# A minibinder against a bacterial adenine-specific DNA methyltransferase

Target, a bacterial site-specific DNA-methyltransferase (adenine-specific): MPFYTPLRYPGGKGRLGPWLGELMRYNRISGGWYVEPYAGGAGAAIYLLLEGYVDHIVINDVDPFVHAFWWAVLNDTEELLRLVAETPVNLGTWYLQKQVLASPEAYSTTQVGFATFFLNRTNRSGILSGGVIGGQTQAGKYRLDARYNKRELAKRIRRIAARRRHISLYCEDAVQLIEGLQSDLPAKTLLYLDPPYYSKGSQLYRNFYNSEDHTKISKVVSQLRHPWLVTYDDCDFIRGLYQGFPSVTFSLYYSTHLSRPKATEVMFYGNLILHRAPTLRR

Starting binder: MRRRRLDDDDDDEEELEDFRRNRPAYYADQLELYERAYRAWERTGFFGDRRERSAFSALLRRLRRFRRRR

All structures and binding outcomes here are computed predictions, and none has been tested by experiment.

## 1. p.Phe66Tyr

The model suggests that p.Phe66Tyr leaves affinity for the target much higher than in the starting design. Binder Phe66, in helix 2, rests against target Leu204 and Asn207. Tyrosine keeps the ring and adds a hydroxyl, but finds no steady partner, and binder Asp8 loses its salt bridge to target Arg282. The contacts do not explain the gain. This mutant becomes the reference, the best design so far and the base for the next mutation.

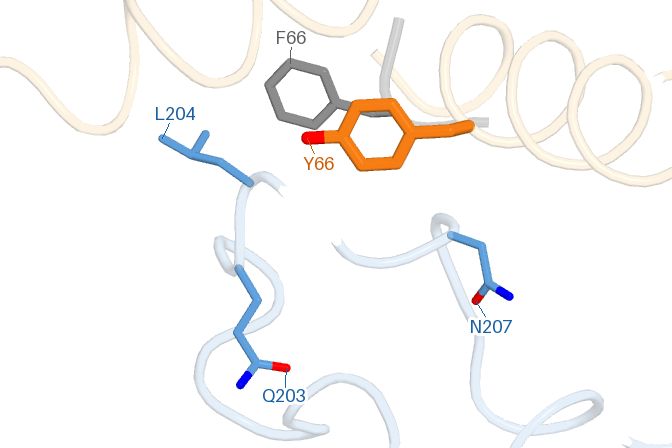
Binder p.Phe66Tyr near target Gln203, Leu204 and Asn207, with the old side chain in gray, the new one in orange and target residues in blue. Each close-up shows one of several predicted models, with close polar atoms joined by dashes; only those that persist from model to model count as bonds in the text.

## 2. p.Leu31Lys

With the reference as the baseline, p.Leu31Lys sharply lowers predicted affinity. Binder Leu31, in helix 1, lies against target Phe208, whereas the lysine mutant cannot be placed on the target with confidence. A charged side chain is probably a poor substitute in this nonpolar contact, though the uncertain pose leaves the details open. Leu31 stays.

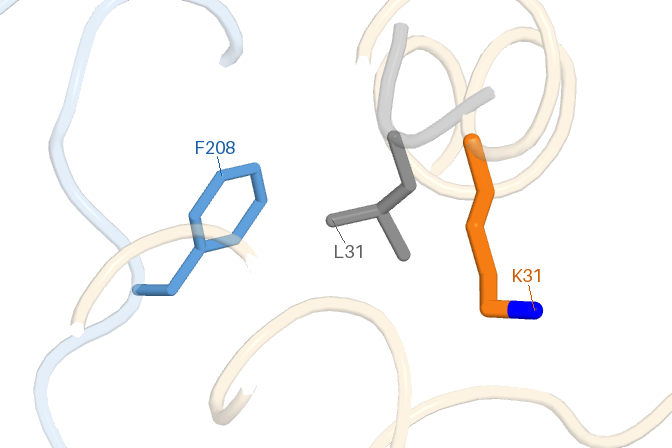
Binder p.Leu31Lys beside target Phe208, with the mutant laid onto the reference pose.

## 3. p.Arg20Tyr

For p.Arg20Tyr, the prediction is a regression from the reference. Binder Arg20, in helix 1, only grazes target Arg260 and Pro261. Tyrosine settles against Arg260, and binder Tyr26 gains a hydrogen bond to the backbone of target Gly131. These changes look favorable, so the contacts offer no clear reason for the decline. The mutation is dropped.

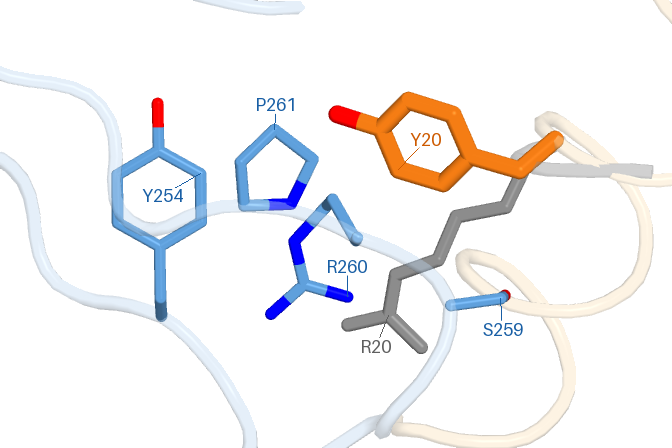
Binder p.Arg20Tyr with target Tyr254, Ser259, Arg260 and Pro261.

## 4. p.Phe46Arg

If p.Phe46Arg is introduced, binding to the target is expected to improve. In the reference, binder Phe46 sits in the loop between the helices without a lasting target contact. Arginine hydrogen-bonds to the backbone of target Pro104 and Tyr107. Its long side chain ends in hydrogen-bond donors suited to backbone carbonyls, which plausibly accounts for the gain.

Other contacts also change: binder Trp41 meets target Phe65, while binder Glu15 loses a backbone hydrogen bond with target Ser125. This mutant becomes the reference.

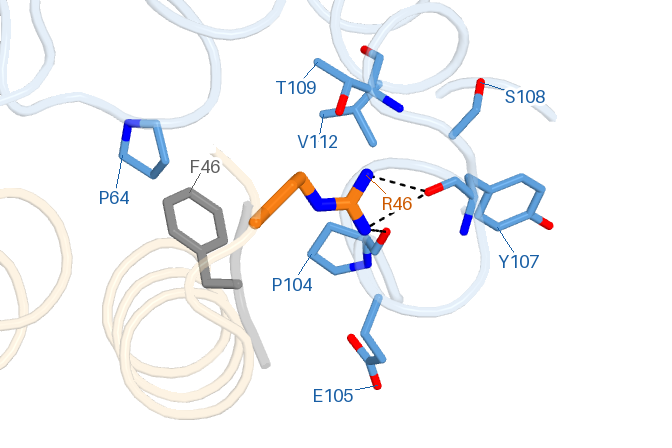
Binder p.Phe46Arg among target Pro64, Pro104, Glu105, Tyr107, Ser108, Thr109 and Val112.

## 5. p.Leu16Arg

The model suggests that p.Leu16Arg leaves affinity far lower than before. Binder Leu16, early in helix 1, leans on target Arg260. With arginine the pose shifts, and the new side chain lies against target Pro10 and Tyr253, close to the like charge of target Arg15.

The binder's acidic N-terminal loop rearranges too. Its Asp8 gains salt bridges to target Arg121 and Arg156, while its Asp9 and Asp11 lose hydrogen bonds to target Arg8 and Ser125, respectively. The loss of leucine's nonpolar contact is a likely cause, and repulsion may add to it in this pose. The reference is unchanged.

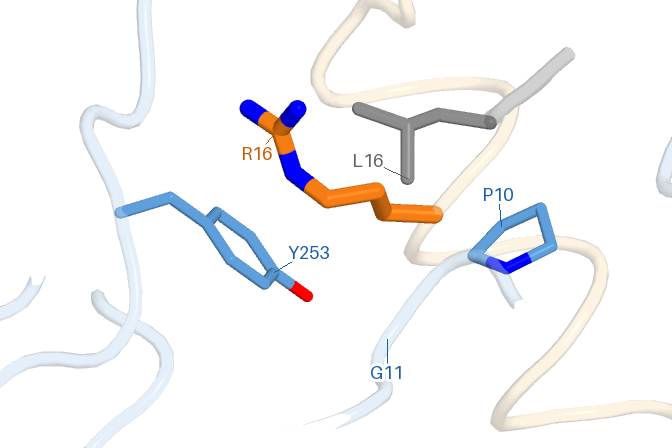
Binder p.Leu16Arg near target Pro10, Gly11 and Tyr253, with the old binder laid onto the new pose.

## 6. p.Asp29Glu

Against the reference, p.Asp29Glu keeps predicted affinity about at baseline. Binder position 29, in helix 1, just brushes target Ser129 with either residue, so the longer acid reaches nothing new. Binder Tyr26 gains a backbone hydrogen bond with target Ser129 and binder Phe47 meets target Trp71, with no evident net benefit. Asp29 is retained.

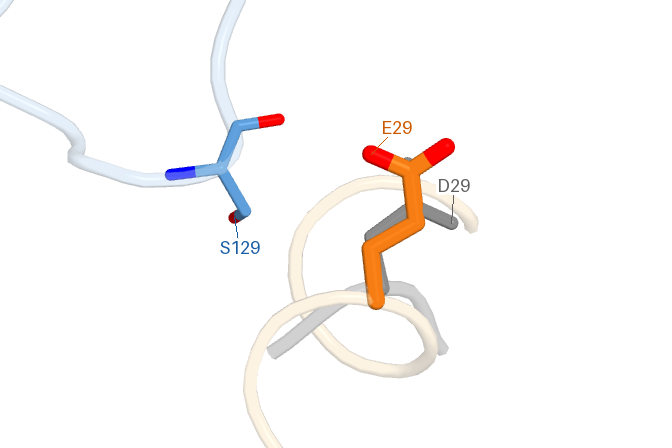
Binder p.Asp29Glu next to target Ser129.

## 7. p.Arg36Tyr

The computed result for p.Arg36Tyr is a step back from the reference. Binder Arg36, in helix 1, touches target Ala102 and hydrogen-bonds to its backbone. Tyrosine spreads across target Ala102, Pro104 and Glu105, and hydrogen-bonds to Glu105 instead.

Elsewhere, binder Gln30 loses its hydrogen bond to the backbone of target Leu204, and binder Tyr27 and Phe56 lose contact with target Gln203 and Cys171, respectively. The broader local contact may not repay these losses, or the removal of a positive charge near an acid. Arg36 stays.

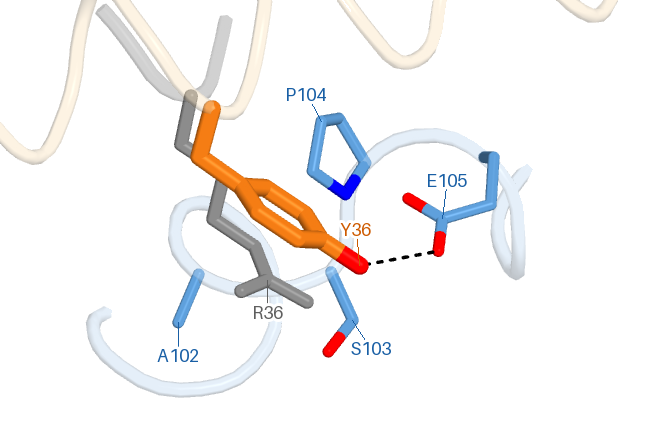
Binder p.Arg36Tyr alongside target Ala102, Ser103, Pro104 and Glu105.

## 8. p.Arg23Phe

With p.Arg23Phe in the binder, binding is predicted to strengthen. Binder Arg23, in helix 1, has no stable target partner, whereas phenylalanine lies against target Gly201, Gln203 and Tyr205. A flat nonpolar ring probably covers this stretch of the target better than a flexible charged chain.

Nearby, binder Phe19 reaches target Ser202, binder Tyr27 moves from target Gln203 to Tyr205, and binder Gln30 lets go of target Leu204. This mutant becomes the reference.

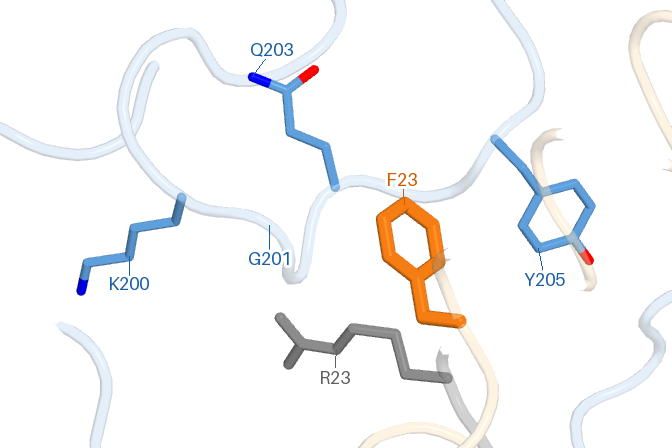
Binder p.Arg23Phe with target Lys200, Gly201, Gln203 and Tyr205.

## 9. p.Asp10Glu

The model suggests that p.Asp10Glu leaves affinity lower than before. Binder Asp10, in the N-terminal loop, forms a salt bridge with target Arg15 and a backbone hydrogen bond to target Arg147. Glutamate keeps these and adds salt bridges to target Arg260 and Arg282.

Farther along the binder, however, Phe23, Arg36 and Ala37 lose contact with target Tyr205, Pro104 and Pro64, respectively. The extra reach brings no net benefit, perhaps because exposed salt bridges are worth little against lost packing. The mutation is not carried forward.

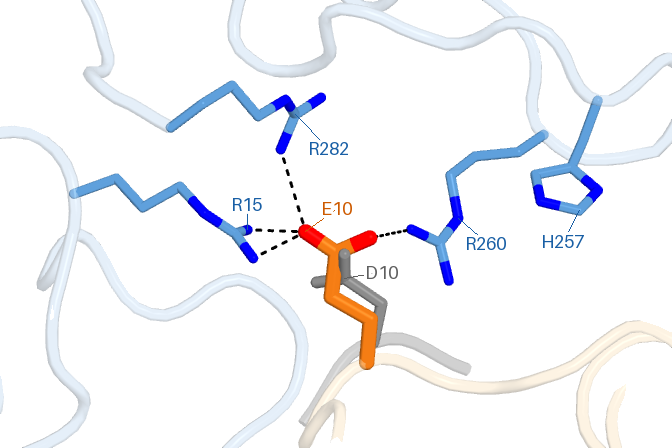
Binder p.Asp10Glu among target Arg15, His257, Arg260 and Arg282.

## 10. p.Tyr27Ala

Relative to the reference, p.Tyr27Ala raises predicted affinity. Binder Tyr27, in helix 1, contacts target Tyr205 and hydrogen-bonds to the backbone of target Asn207. Alanine makes no persistent contact, and binder Gln30 also loses a hydrogen bond to the backbone of target Tyr205.

Lost contacts do not account for an improvement. One possibility is that the small, helix-favoring residue relieves crowding against this target loop. This mutant becomes the reference.

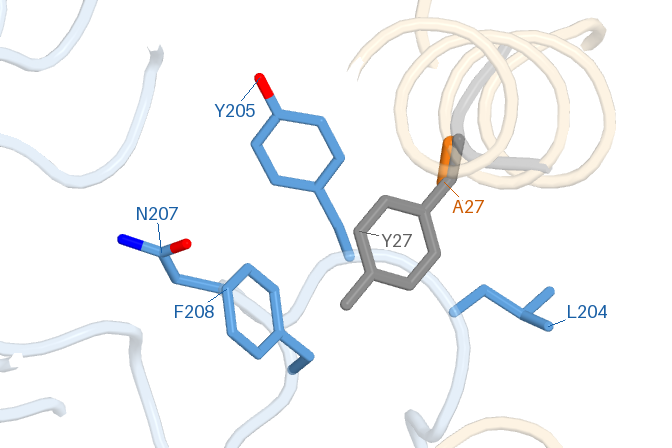
Binder p.Tyr27Ala facing target Leu204, Tyr205, Asn207 and Phe208.

## 11. p.Arg5Pro

For p.Arg5Pro, the prediction is essentially no change from the reference. Binder Arg5, in the N-terminal loop, hydrogen-bonds to the backbone of target Asp145 and Tyr148. Proline cannot donate such bonds and has no steady partner, and binder Leu6 loses its backbone pairing with target Ala146.

Meanwhile, binder Asp7 gains a salt bridge to target Arg15, and binder Asp8 replaces Asp9 in hydrogen bonding to target Arg8. The loop seems able to trade one set of contacts for another. Arg5 is retained.

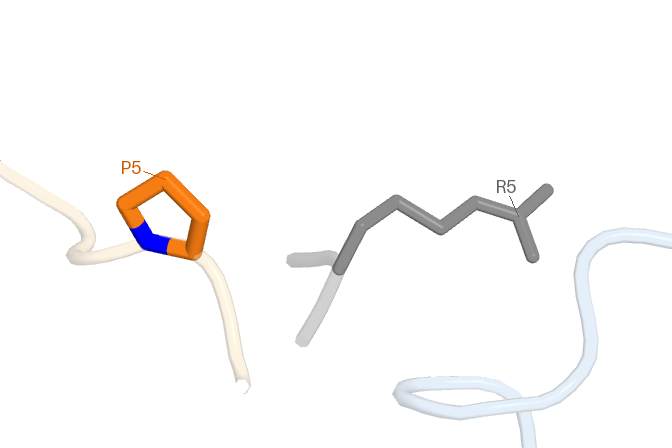
Binder p.Arg5Pro, with the old binder laid onto the new pose and no target residue near enough to draw.

## 12. p.Phe47Leu

If p.Phe47Leu is introduced, binding is expected to weaken. Binder Phe47, in the loop between the helices, nestles against target His67, Ala68, Trp71 and Thr109, and its backbone hydrogen-bonds to Trp71. Leucine keeps only the packing with Trp71 and Thr109.

Neighboring binder Arg46 also gives up the backbone of target Pro104 and Tyr107 for a hydrogen bond to target His67. The larger ring appears both to fill this site and to hold the loop in place for Arg46. Phe47 stays.

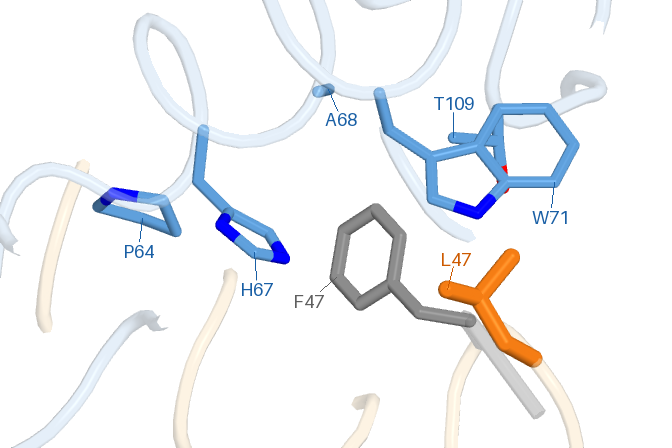
Binder p.Phe47Leu with target Pro64, His67, Ala68, Trp71 and Thr109.

## 13. p.Leu16Arg

The model suggests that p.Leu16Arg, now made in the current reference, again leaves affinity far lower. The contact between binder Leu16 and target Arg260 disappears, and this time the arginine has no consistent partner. Binder Asp10 loses its salt bridge to target Arg260, while binder Asp11 and Glu13 come away from target Pro10 and Ser259, respectively. Leucine may help seat this whole segment. The reference is unchanged.

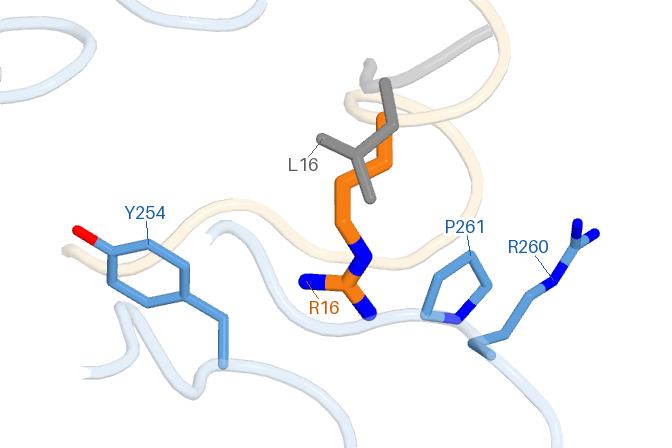
Binder p.Leu16Arg near target Tyr254, Arg260 and Pro261.

## 14. p.Leu16Glu

Compared with the reference, p.Leu16Glu greatly lowers predicted affinity. Glutamate replaces leucine's packing with a salt bridge to target Arg260, but binder Asp10 loses its own bridge to that residue. Binder Tyr38 also loses a hydrogen bond to the backbone of target Val62.

Both charges fare badly at binder position 16, so repulsion alone cannot be the explanation. The position more likely needs a nonpolar side chain against the hydrocarbon stem of target Arg260. Leu16 stays.

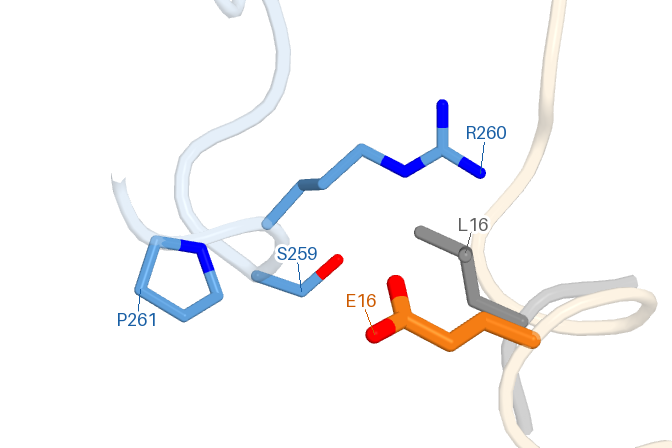
Binder p.Leu16Glu beside target Ser259, Arg260 and Pro261.

## 15. p.Ala55Gly

The computed result for p.Ala55Gly is a large regression from the reference. Binder Ala55, in helix 2, sits against target Glu172, while glycine only skims target Val62, Glu172 and Asp173. The pose shifts, and distant binder Asp10 loses its salt bridges to target Arg15 and Arg260, although binder Asp9 picks up Arg15.

Glycine removes a methyl group and tends to loosen helices, and either effect could unseat the binder. The mutation is dropped.

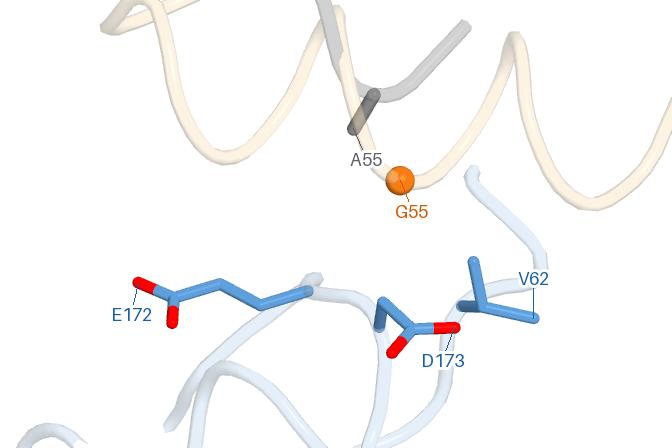
Binder p.Ala55Gly near target Val62, Glu172 and Asp173, with the old binder laid onto the new pose.

## 16. p.Trp41Phe

With p.Trp41Phe in the binder, binding is predicted to weaken greatly. At binder position 41, late in helix 1, both rings contact target Pro64 and Pro104. Elsewhere, binder Tyr34 trades target Phe208 for Arg206, and binder Asp11 and Glu13 lose target Pro10 and Ser259, respectively.

The unchanged local partners do not explain so large a drop. The bigger indole may fill the space between the prolines more fully, or support the binder's own fold. Trp41 stays.

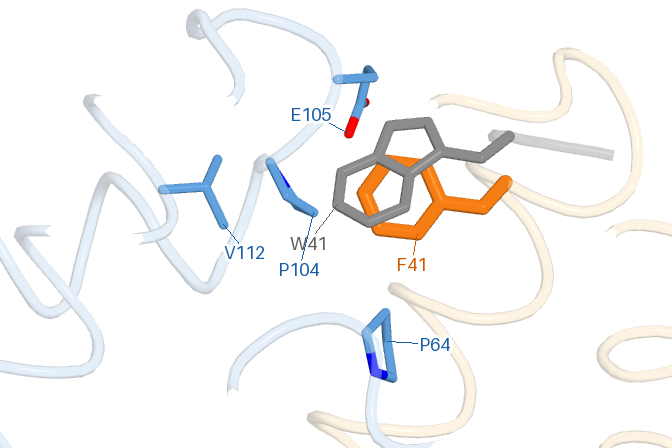
Binder p.Trp41Phe among target Pro64, Pro104, Glu105 and Val112.

## 17. p.Asp10Glu

The model suggests that p.Asp10Glu, made in the current reference, leaves affinity about where it was. Here binder Asp10 forms salt bridges with target Arg15 and Arg260. Glutamate loses them and keeps only the backbone hydrogen bond to target Arg147, while binder Arg36 regains packing with target Ala102.

Glutamate thus adds salt bridges in one background and loses them in another, and improves neither. These bridges seem a poor guide to the outcome. Asp10 is retained.

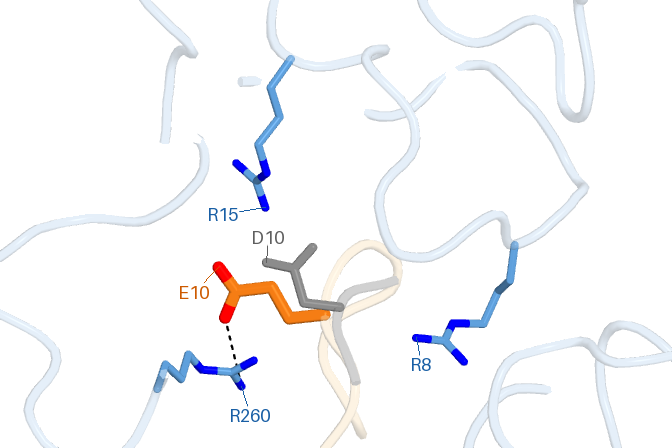
Binder p.Asp10Glu with target Arg8, Arg15 and Arg260.

## The best design

The best design is mutant 10, which carries p.Arg23Phe/p.Tyr27Ala/p.Phe46Arg/p.Phe66Tyr. Its interface is modelled with confidence, and its predicted binding is far better than that of the starting design.

Final binder: MRRRRLDDDDDDEEELEDFRRNFPAYAADQLELYERAYRAWERTGRFGDRRERSAFSALLRRLRRYRRRR

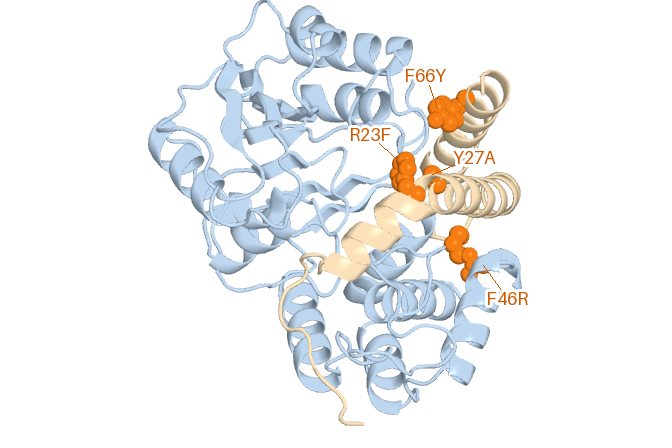
The whole final complex, with the target in pale blue, the binder in pale orange and the side chains that differ from the start as orange spheres.

## What the predictions favor

The predictions favor a binder anchored by well-fitted nonpolar side chains. Binder Trp41 lies against target Pro64 and Pro104, and binder Phe47 against target His67, Ala68, Trp71 and Thr109, with smaller replacements faring worse at both positions. Binder Leu16 on target Arg260, Leu31 on target Phe208 and Ala55 on target Glu172 appear just as important.

Around target Tyr205 to Tyr209, the preferred binder residues are phenylalanine at 23, a small alanine at 27 and tyrosine at 66. In the final model, binder Tyr66 rests against target Phe208 and Tyr209, although the reason for its original gain remains unclear. Arginine is favored at binder positions 36 and 46, where it can hydrogen-bond to the target backbone at Ala102, Pro104 and Tyr107.

Complementary charges surround this core. The binder's Asp9, Asp10, Asp11, Glu15 and Asp18 face an arginine-rich target surface, while its Arg51, Arg62 and Arg65 meet target Glu172, Asp173 and Asp213. Of these binder positions only Asp10 is varied, so the others rest on modelled contacts alone.

The changes to avoid in the binder are either charge at 16, lysine at 31, glycine at 55, smaller side chains at 41 and 47, and tyrosine at 20 or 36. Lengthening the acids at 10 and 29 or placing proline at 5 brings no predicted benefit. A new salt bridge or a broader local contact is not enough by itself, especially when packing elsewhere is lost.